User: What surface of the DUF2175 domain-containing protein from Thermoproteaceae does this 70-residue minibinder cover?

Target: MSRKIWKCYRCGEEVVEGMKFTFTKQGPIHWECFRAEVRDRFNGSIPEDVNIMLELLDYLADGIVKIKELETRASSDELRQVLMARRKIIEGEMAKLMSELNKVLYGSA

Starting binder: GYELSPEEEEDLADIIAVAEEIVRDNGVEVSERDIRIMREKYAKIVEKFPPEFINGSPIIMLFANMVLNQ

The predicted pose of the binder on its target:
Amino acid sequence: MSRKIWKCYRCGEEVVEGMKFTFTKQGPIHWECFRAEVRDRFNGSIPEDVNIMLELLDYLADGIVKIKELETRASSDELRQVLMARRKIIEGEMAKLMSELNKVLYGSA
Amino acid sequence: GYELSPEEEEDLADIIAVAEEIVRDNGVEVSERDIRIMREKYAKIVEKFPPEFINGSPIIMLFANMVLNQ
């Protein structure tokens, strides 16, 4: 039985549905593995500006998970559409912030 | 291949718009060929995953990185 899954390039384990993850130029990576990679880049001492970006990214990622939960509980289609619209905006902002972080880390998005 | 539903088409359009914004901010334009590839990849993703588990943020990054790493 063939099943397409992404594998985290840092730890080699599967990126399963429901896990926080992202894509870098190197490929798929668990969110916590990405944070570890950033920490390694700064020899364990992450600059405060980078840490602030990571904290906001964590917050946005948690918000996306929460809104998806609320979408399943919404009984009206109208409310569900409002929640979906807000979630899509947050997903976009998280991606834009990731792009900004990549510029700080690597000089390019 | 798998045919996207109207809702999935709308979701894809939103994802592409943000990826285009990121790519444009970096001095690159998304081509028609890039959009066809994004659609094909998105169709494979949504075919295999329940819609409640689809997260647009990593997919936006996948598409932006695809164009920027050409």

Model: It covers a helical face running from target Lys88 to Ser99, a strand around Phe23, and loops carrying Trp6 and Glu17. The structures and outcomes here are all computed predictions, untested by experiment. Mutations are in the binder, and each variant is compared with the parent, the best design so far.

User: Binder Phe49 grazes target Lys4, and Asn65 hydrogen-bonds to target Phe23's backbone. Would you expect Phe49→Met + Asn65→Ile to loosen the hold?

Model: Yes, the predicted hold loosens greatly, and no reliable pose emerges. Isoleucine's side chain cannot hydrogen-bond, which may contribute.

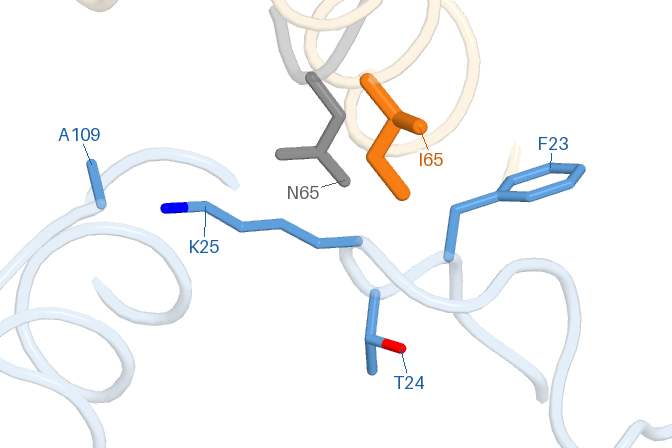
Asn65→Ile overlaid on the parent's pose, old side chain gray and new orange, with target Phe23, Thr24 and Lys25 in blue. Each close-up shows one of several predicted models, with close polar atoms joined by dashes; some don't hold up in repeat predictions, and the text doesn't count them.

User: Is Lys48→His + Glu52→Gln + Gly56→Met something I'd regret ordering?

Model: Lys48 rests against target Lys4, while Glu52 and Gly56 make backbone hydrogen bonds to target Lys68 and Glu91. Predicted binding improves, so this becomes the parent. Both bonds persist, His48 only skims the target, and Met56 adds packing against target Lys88 and Glu91, a plausible source of the gain.

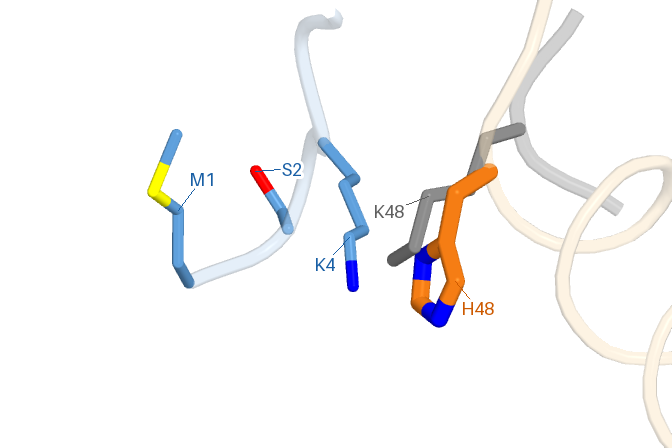
Lys48→His beside target Met1, Ser2 and Lys4.

User: Binder Glu21 pairs with target Lys96, Asn26 brushes target Lys103, and Phe53 covers target Trp6 and Val15 through Glu17. With Glu21→Asp + Asn26→Phe + Phe53→Trp, is binding tightened or loosened?

Model: Loosened, as modelled. Asp21 keeps the salt bridge and Phe26 gains packing, but Trp53 retains only target Glu17, perhaps fitting those loops poorly.

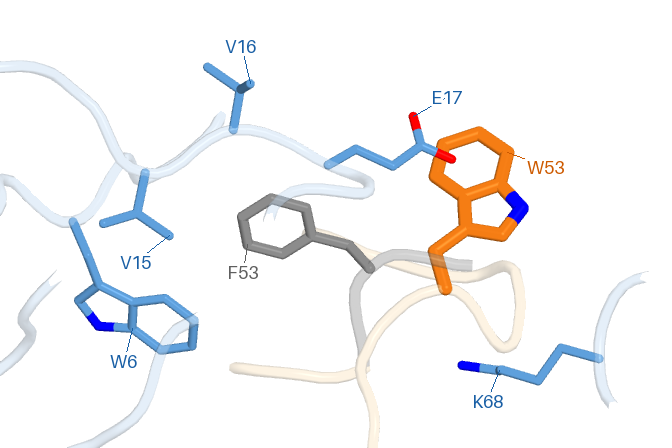
Phe53→Trp with target Trp6, Val15, Val16 and Glu17.

User: Met56 lies against target Lys88 and Glu91, and Ile60 against target Ala95. Good or bad for binding: Met56→Gln + Ile60→Pro?

Model: Very bad, by prediction, with no dependable pose. Proline lacks a backbone amide hydrogen and probably disrupts the binder's third helix.

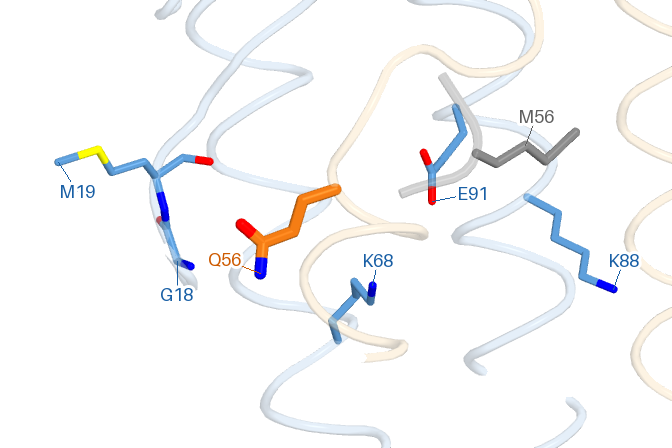
Met56→Gln overlaid on the parent's pose, near target Lys88 and Glu91.

User: Next to Met56, Ser57 touches target Glu91 and Met94. Does Met56→Gly + Ser57→Ala favour binding or disfavour it?

Model: It strongly disfavours predicted binding. Ala57 keeps both neighbours, but Gly56 offers only its backbone bond, and binder Asn55 loses its hydrogen bond to target Lys68. Removing methionine's packing is a likely cost.

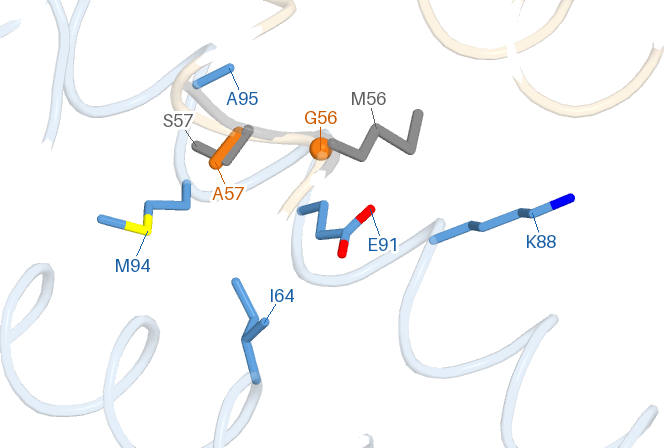
Met56→Gly + Ser57→Ala against target Lys88, Glu91 and Met94.

User: Would you expect Phe53→Met + Ser57→Lys, at the contacts with target Trp6 and Met94 respectively, to loosen the hold?

Model: Yes, the computed hold is far weaker. No trustworthy pose shows why, though lysine may be too long for position 57.

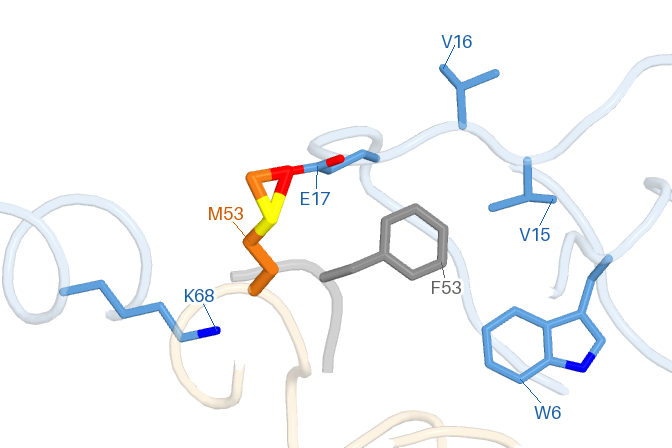
Phe53→Met near target Trp6, Val15 and Glu17.

User: Binder Ala17 has no steady contact, and Leu62 leans on target Phe23. Would I regret ordering Ala17→Ser + Leu62→Ile?

Model: Probably; predicted binding gets much worse. Ile62 still meets target Phe23, but binder Asn65 loses its bond there and Ile45 leaves target Trp6. Isoleucine's branch near the backbone may unsettle the helix.

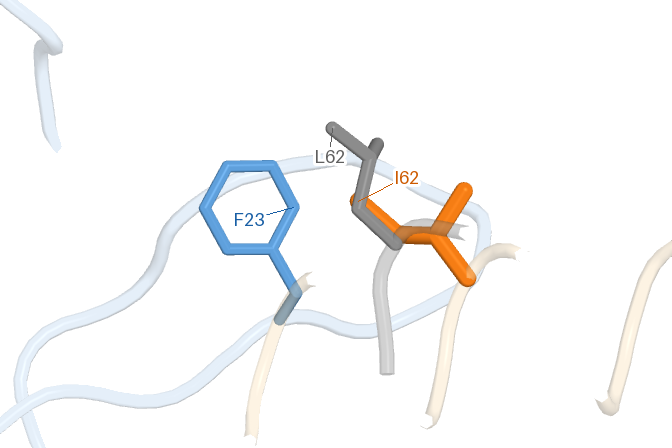
Leu62→Ile beside target Phe23.

User: Back at the pair touching target Glu91, does Met56→His + Ser57→Trp tighten or loosen binding?

Model: It loosens it, by the look of the prediction. His56 keeps methionine's partners, and Trp57 additionally reaches target Phe21, Thr22 and Trp31. The contacts don't explain the decline; crowding is one possibility.

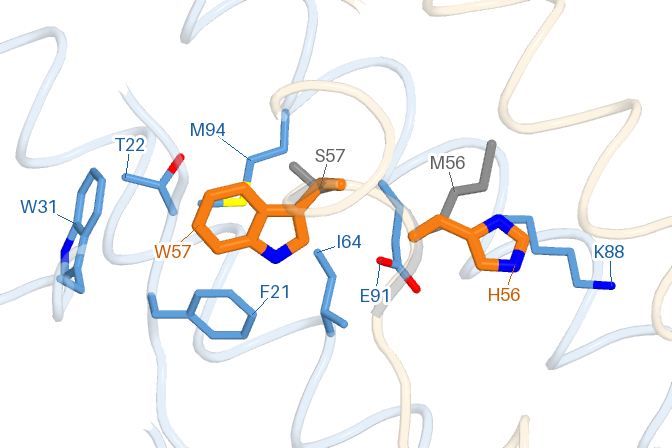
Met56→His + Ser57→Trp among target Phe21, Trp31, Lys88 and Glu91.

User: Phe49 now sits against target Lys4 and Trp6, and Gln52's backbone bonds to target Lys68. Good or bad: Phe49→Leu + Gln52→Leu?

Model: Bad for predicted binding. Leu52 keeps the bond and adds target Glu17 and Thr72, while Leu49 loses target Lys4. Leucine may cover this loop less well than a ring.

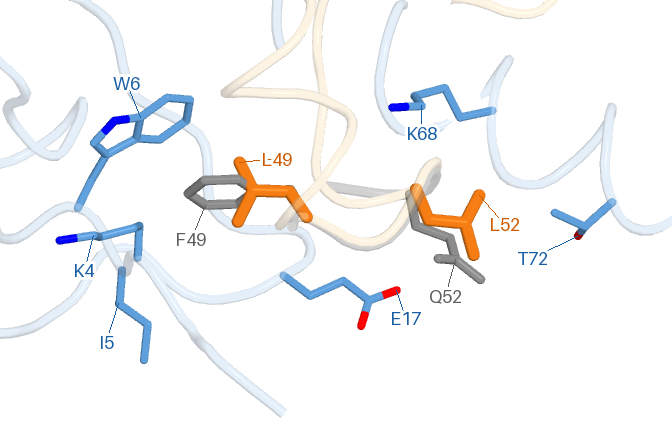
Phe49→Leu + Gln52→Leu with target Lys4, Trp6, Lys68 and Thr72.

User: Binder Ile22 contacts target Ala95, Lys96 and Ser99; Phe49, target Lys4 and Trp6; Pro58, target Phe21 and Phe23. Does Ile22→Gln + Phe49→Ala + Pro58→Leu favour binding?

Model: It is predicted to disfavour it heavily, leaving no credible pose. Disturbing three hydrophobic patches together is probably too much.

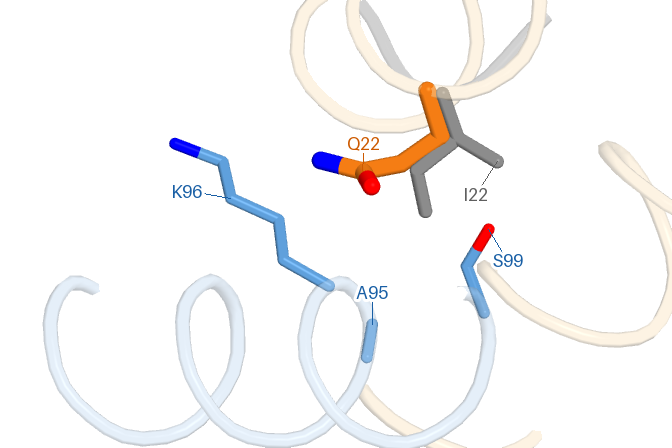
Ile22→Gln overlaid on the parent's pose, by target Ala95, Lys96 and Ser99.

User: Phe53 still covers the loops around target Trp6, and Ser57 meets target Glu91 and Met94. Would you expect Phe53→Leu + Ser57→Ala to loosen the hold?

Model: No, the modelled hold tightens, making this the parent. Leu53 nestles against target Ile5, Trp6 and Val15, with a backbone hydrogen bond to Trp6, while Ala57 stays on target Glu91. The loops may fit together better, though neither mutation is isolated.

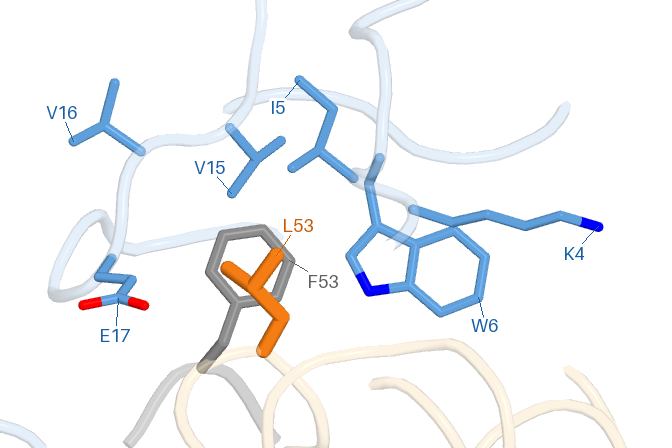
Phe53→Leu beside target Ile5, Trp6 and Val15.

User: Pro51 has no steady contact, and Pro58 lies along target Phe21 to Phe23. Is Pro51→Arg + Pro58→His an order I'd regret?

Model: No, predicted binding improves, and both mutations carry forward. The pose shifts: His58 hydrogen-bonds to target Glu17 and the backbone of target Phe21, and Phe49 gains target Val16 and Glu17. These gains may outweigh placing Arg51 near the similarly positive target Lys88.

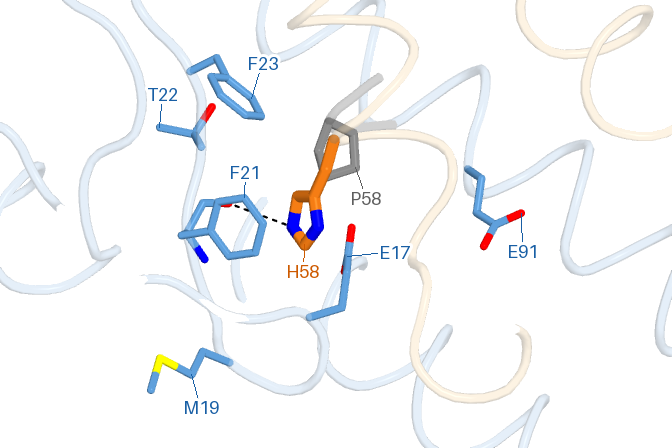
Pro58→His with target Glu17, Phe21 and Phe23.

User: Binder Glu7 lacks a steady partner, Asp14 pairs with target Lys88, and Leu62 meets target Phe23. With Glu7→Lys + Asp14→Glu + Leu62→Arg, is binding tightened or loosened?

Model: Greatly loosened, as computed. Glu14 preserves the salt bridge, but Lys7 approaches target Lys88, and Arg62 lies against target Trp6 and Phe23. Repulsion and partial burial of a charge could both hurt.

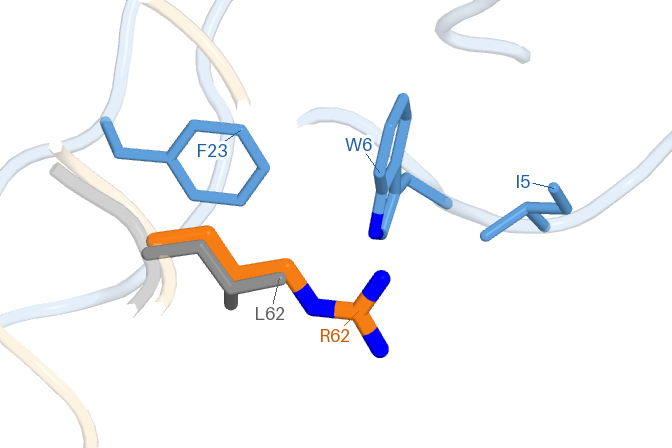
Leu62→Arg near target Ile5, Trp6 and Phe23.

User: Ala57 tucks against target Glu91, Met94 and Ala95, and Asn69 against target Lys25. Good or bad: Ala57→Trp + Asn69→Glu?

Model: Bad, the prediction says. Trp57 adds target Thr22 and Met98, while binder Glu69 hardly reaches target Lys25. Binder Ile54 and Asn55 lose packing, suggesting that the large ring displaces its neighbours.

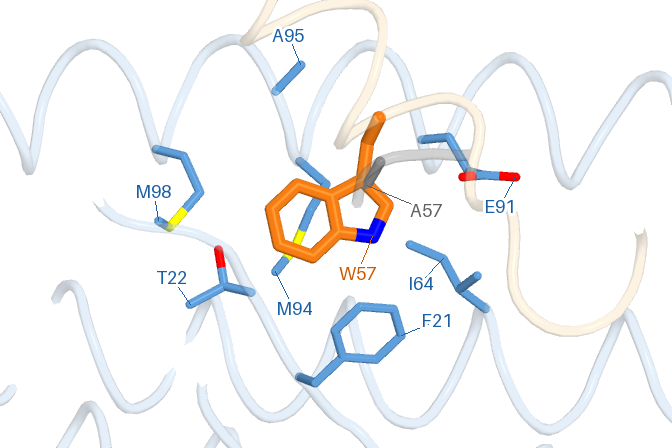
Ala57→Trp among target Thr22, Glu91, Met94 and Met98.

User: Does Glu21→Tyr + Phe49→Tyr + Asn55→Lys favour binding or disfavour it?

Model: Glu21 pairs with target Lys96, Phe49 spans target Ile5, Trp6, Val16 and Glu17, and Asn55 touches target Ile64 and bonds through its backbone to target Glu17. The variant sharply disfavours predicted binding. Its pose is uncertain, so the cause is too, although tyrosine cannot replace the salt bridge.

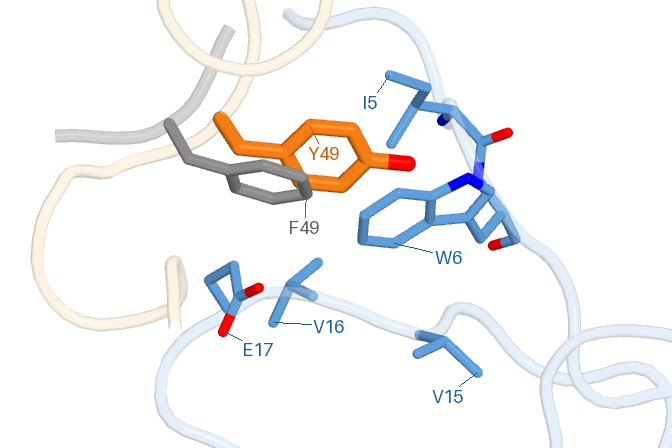
Phe49→Tyr overlaid on the parent's pose, near target Ile5, Trp6 and Val16.

User: Met56 rests on target Lys88 and Glu91, and Met61 on target Ala95, Met98 and Ser99. Would you expect Met56→Glu + Met61→Tyr to loosen the hold?

Model: Yes, by a large predicted margin. Tyr61 gains a hydrogen bond to target Asn102 but leaves Ala95, and Glu56 puts negative charge beside target Glu91, which probably repels it.

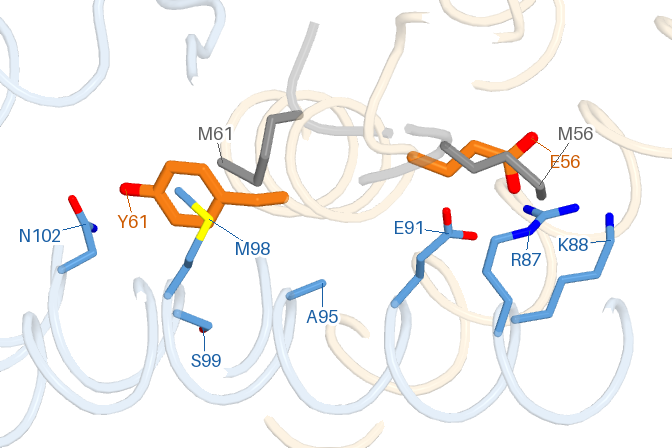
Met56→Glu + Met61→Tyr along target Lys88, Glu91, Met98 and Asn102.

User: Binder Asp25 grazes target Lys103, and Asn55 links target Glu17 and Ile64. Would I regret Asp25→Glu + Asn55→Lys?

Model: Probably; expected binding is much worse. Glu25 finds no steady partner, and Lys55 keeps target Ile64 but loses the backbone bond to Glu17. Both variants with Lys55 fare badly, hinting that it suits this loop poorly.

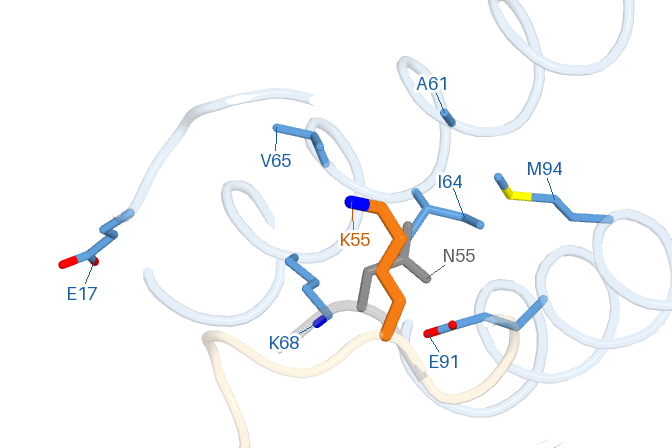
Asn55→Lys with target Glu17, Ile64 and Lys68.

User: Binder Glu10 skims target Lys88, Gln52 hydrogen-bonds with target Lys68, and Leu53 now rests on target Glu17. Is binding tighter or looser with Glu10→Gln + Gln52→Ser + Leu53→Tyr?

Model: Far looser, as modelled. Tyr53 gains loop contacts, but Ser52 trades target Lys68 for Glu17, and Phe49 loses target Ile5 and Val16. The lost contacts may matter more than the new ones.

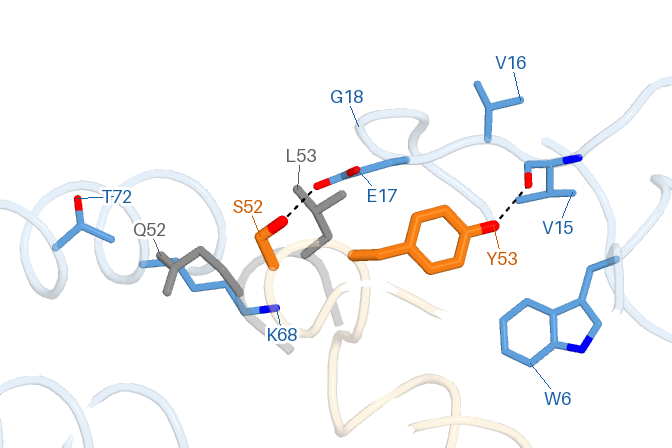
Gln52→Ser + Leu53→Tyr near target Trp6, Val15, Glu17 and Lys68.

User: Like Leu53, Ile54 touches target Glu17, and its backbone bonds to target Lys68. Good or bad: Leu53→Tyr + Ile54→Val?

Model: Very bad for predicted binding. The bond survives, but both positions lose their packing on target Glu17, and Phe49 leaves target Ile5 and Trp6. The binder's loop seems to seat less well.

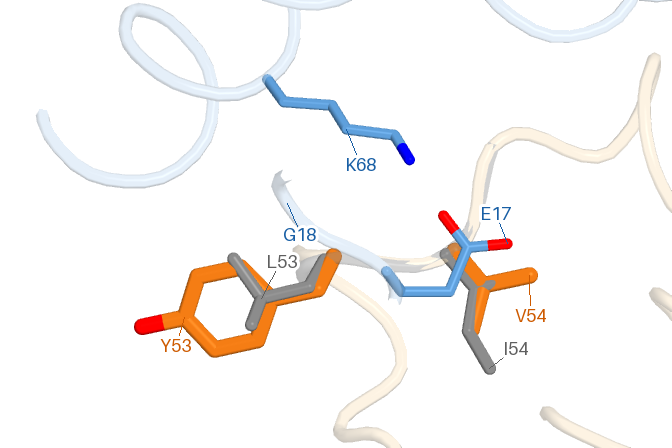
Leu53→Tyr + Ile54→Val beside target Glu17, Gly18 and Lys68.

User: Which design comes out best?

Model: The one carrying Lys48→His + Pro51→Arg + Glu52→Gln + Phe53→Leu + Gly56→Met + Ser57→Ala + Pro58→His. It is predicted to bind far better than the starting binder, with a confidently modelled interface.

Final binder: GYELSPEEEEDLADIIAVAEEIVRDNGVEVSERDIRIMREKYAKIVEHFPRQLINMAHIIMLFANMVLNQ

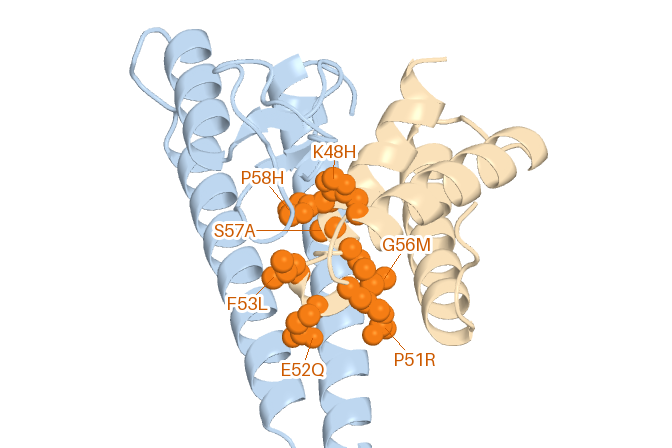
The final complex, with the target pale blue, the binder pale orange and the mutated side chains as orange spheres.

User: What does this target want from a binder?

Model: The predictions favour a largely hydrophobic third helix: Met56 against target Lys88 and Glu91, a small residue at 57, Ile60 and Met61 over target Ala95, and Leu62 on target Phe23. Binder His58 and Asn65 add hydrogen bonds to the target strand's backbone.

In the preceding loop, they favour Phe49 against target Ile5 and Trp6, aliphatic residues at 53 and 54, and backbone bonds from positions 52, 54 and 55 to target Lys68 or Glu17. On the first helix, acidic Asp11, Asp14 and Glu21 complement target Lys88 and Lys96.

They disfavour variants with bulk at 57, glycine or negative charge at 56, lysine at 55, tyrosine or tryptophan at 53, proline at 60, or replacements for Phe49 or Leu62. Since every variant combines mutations, these preferences for individual positions remain inferences.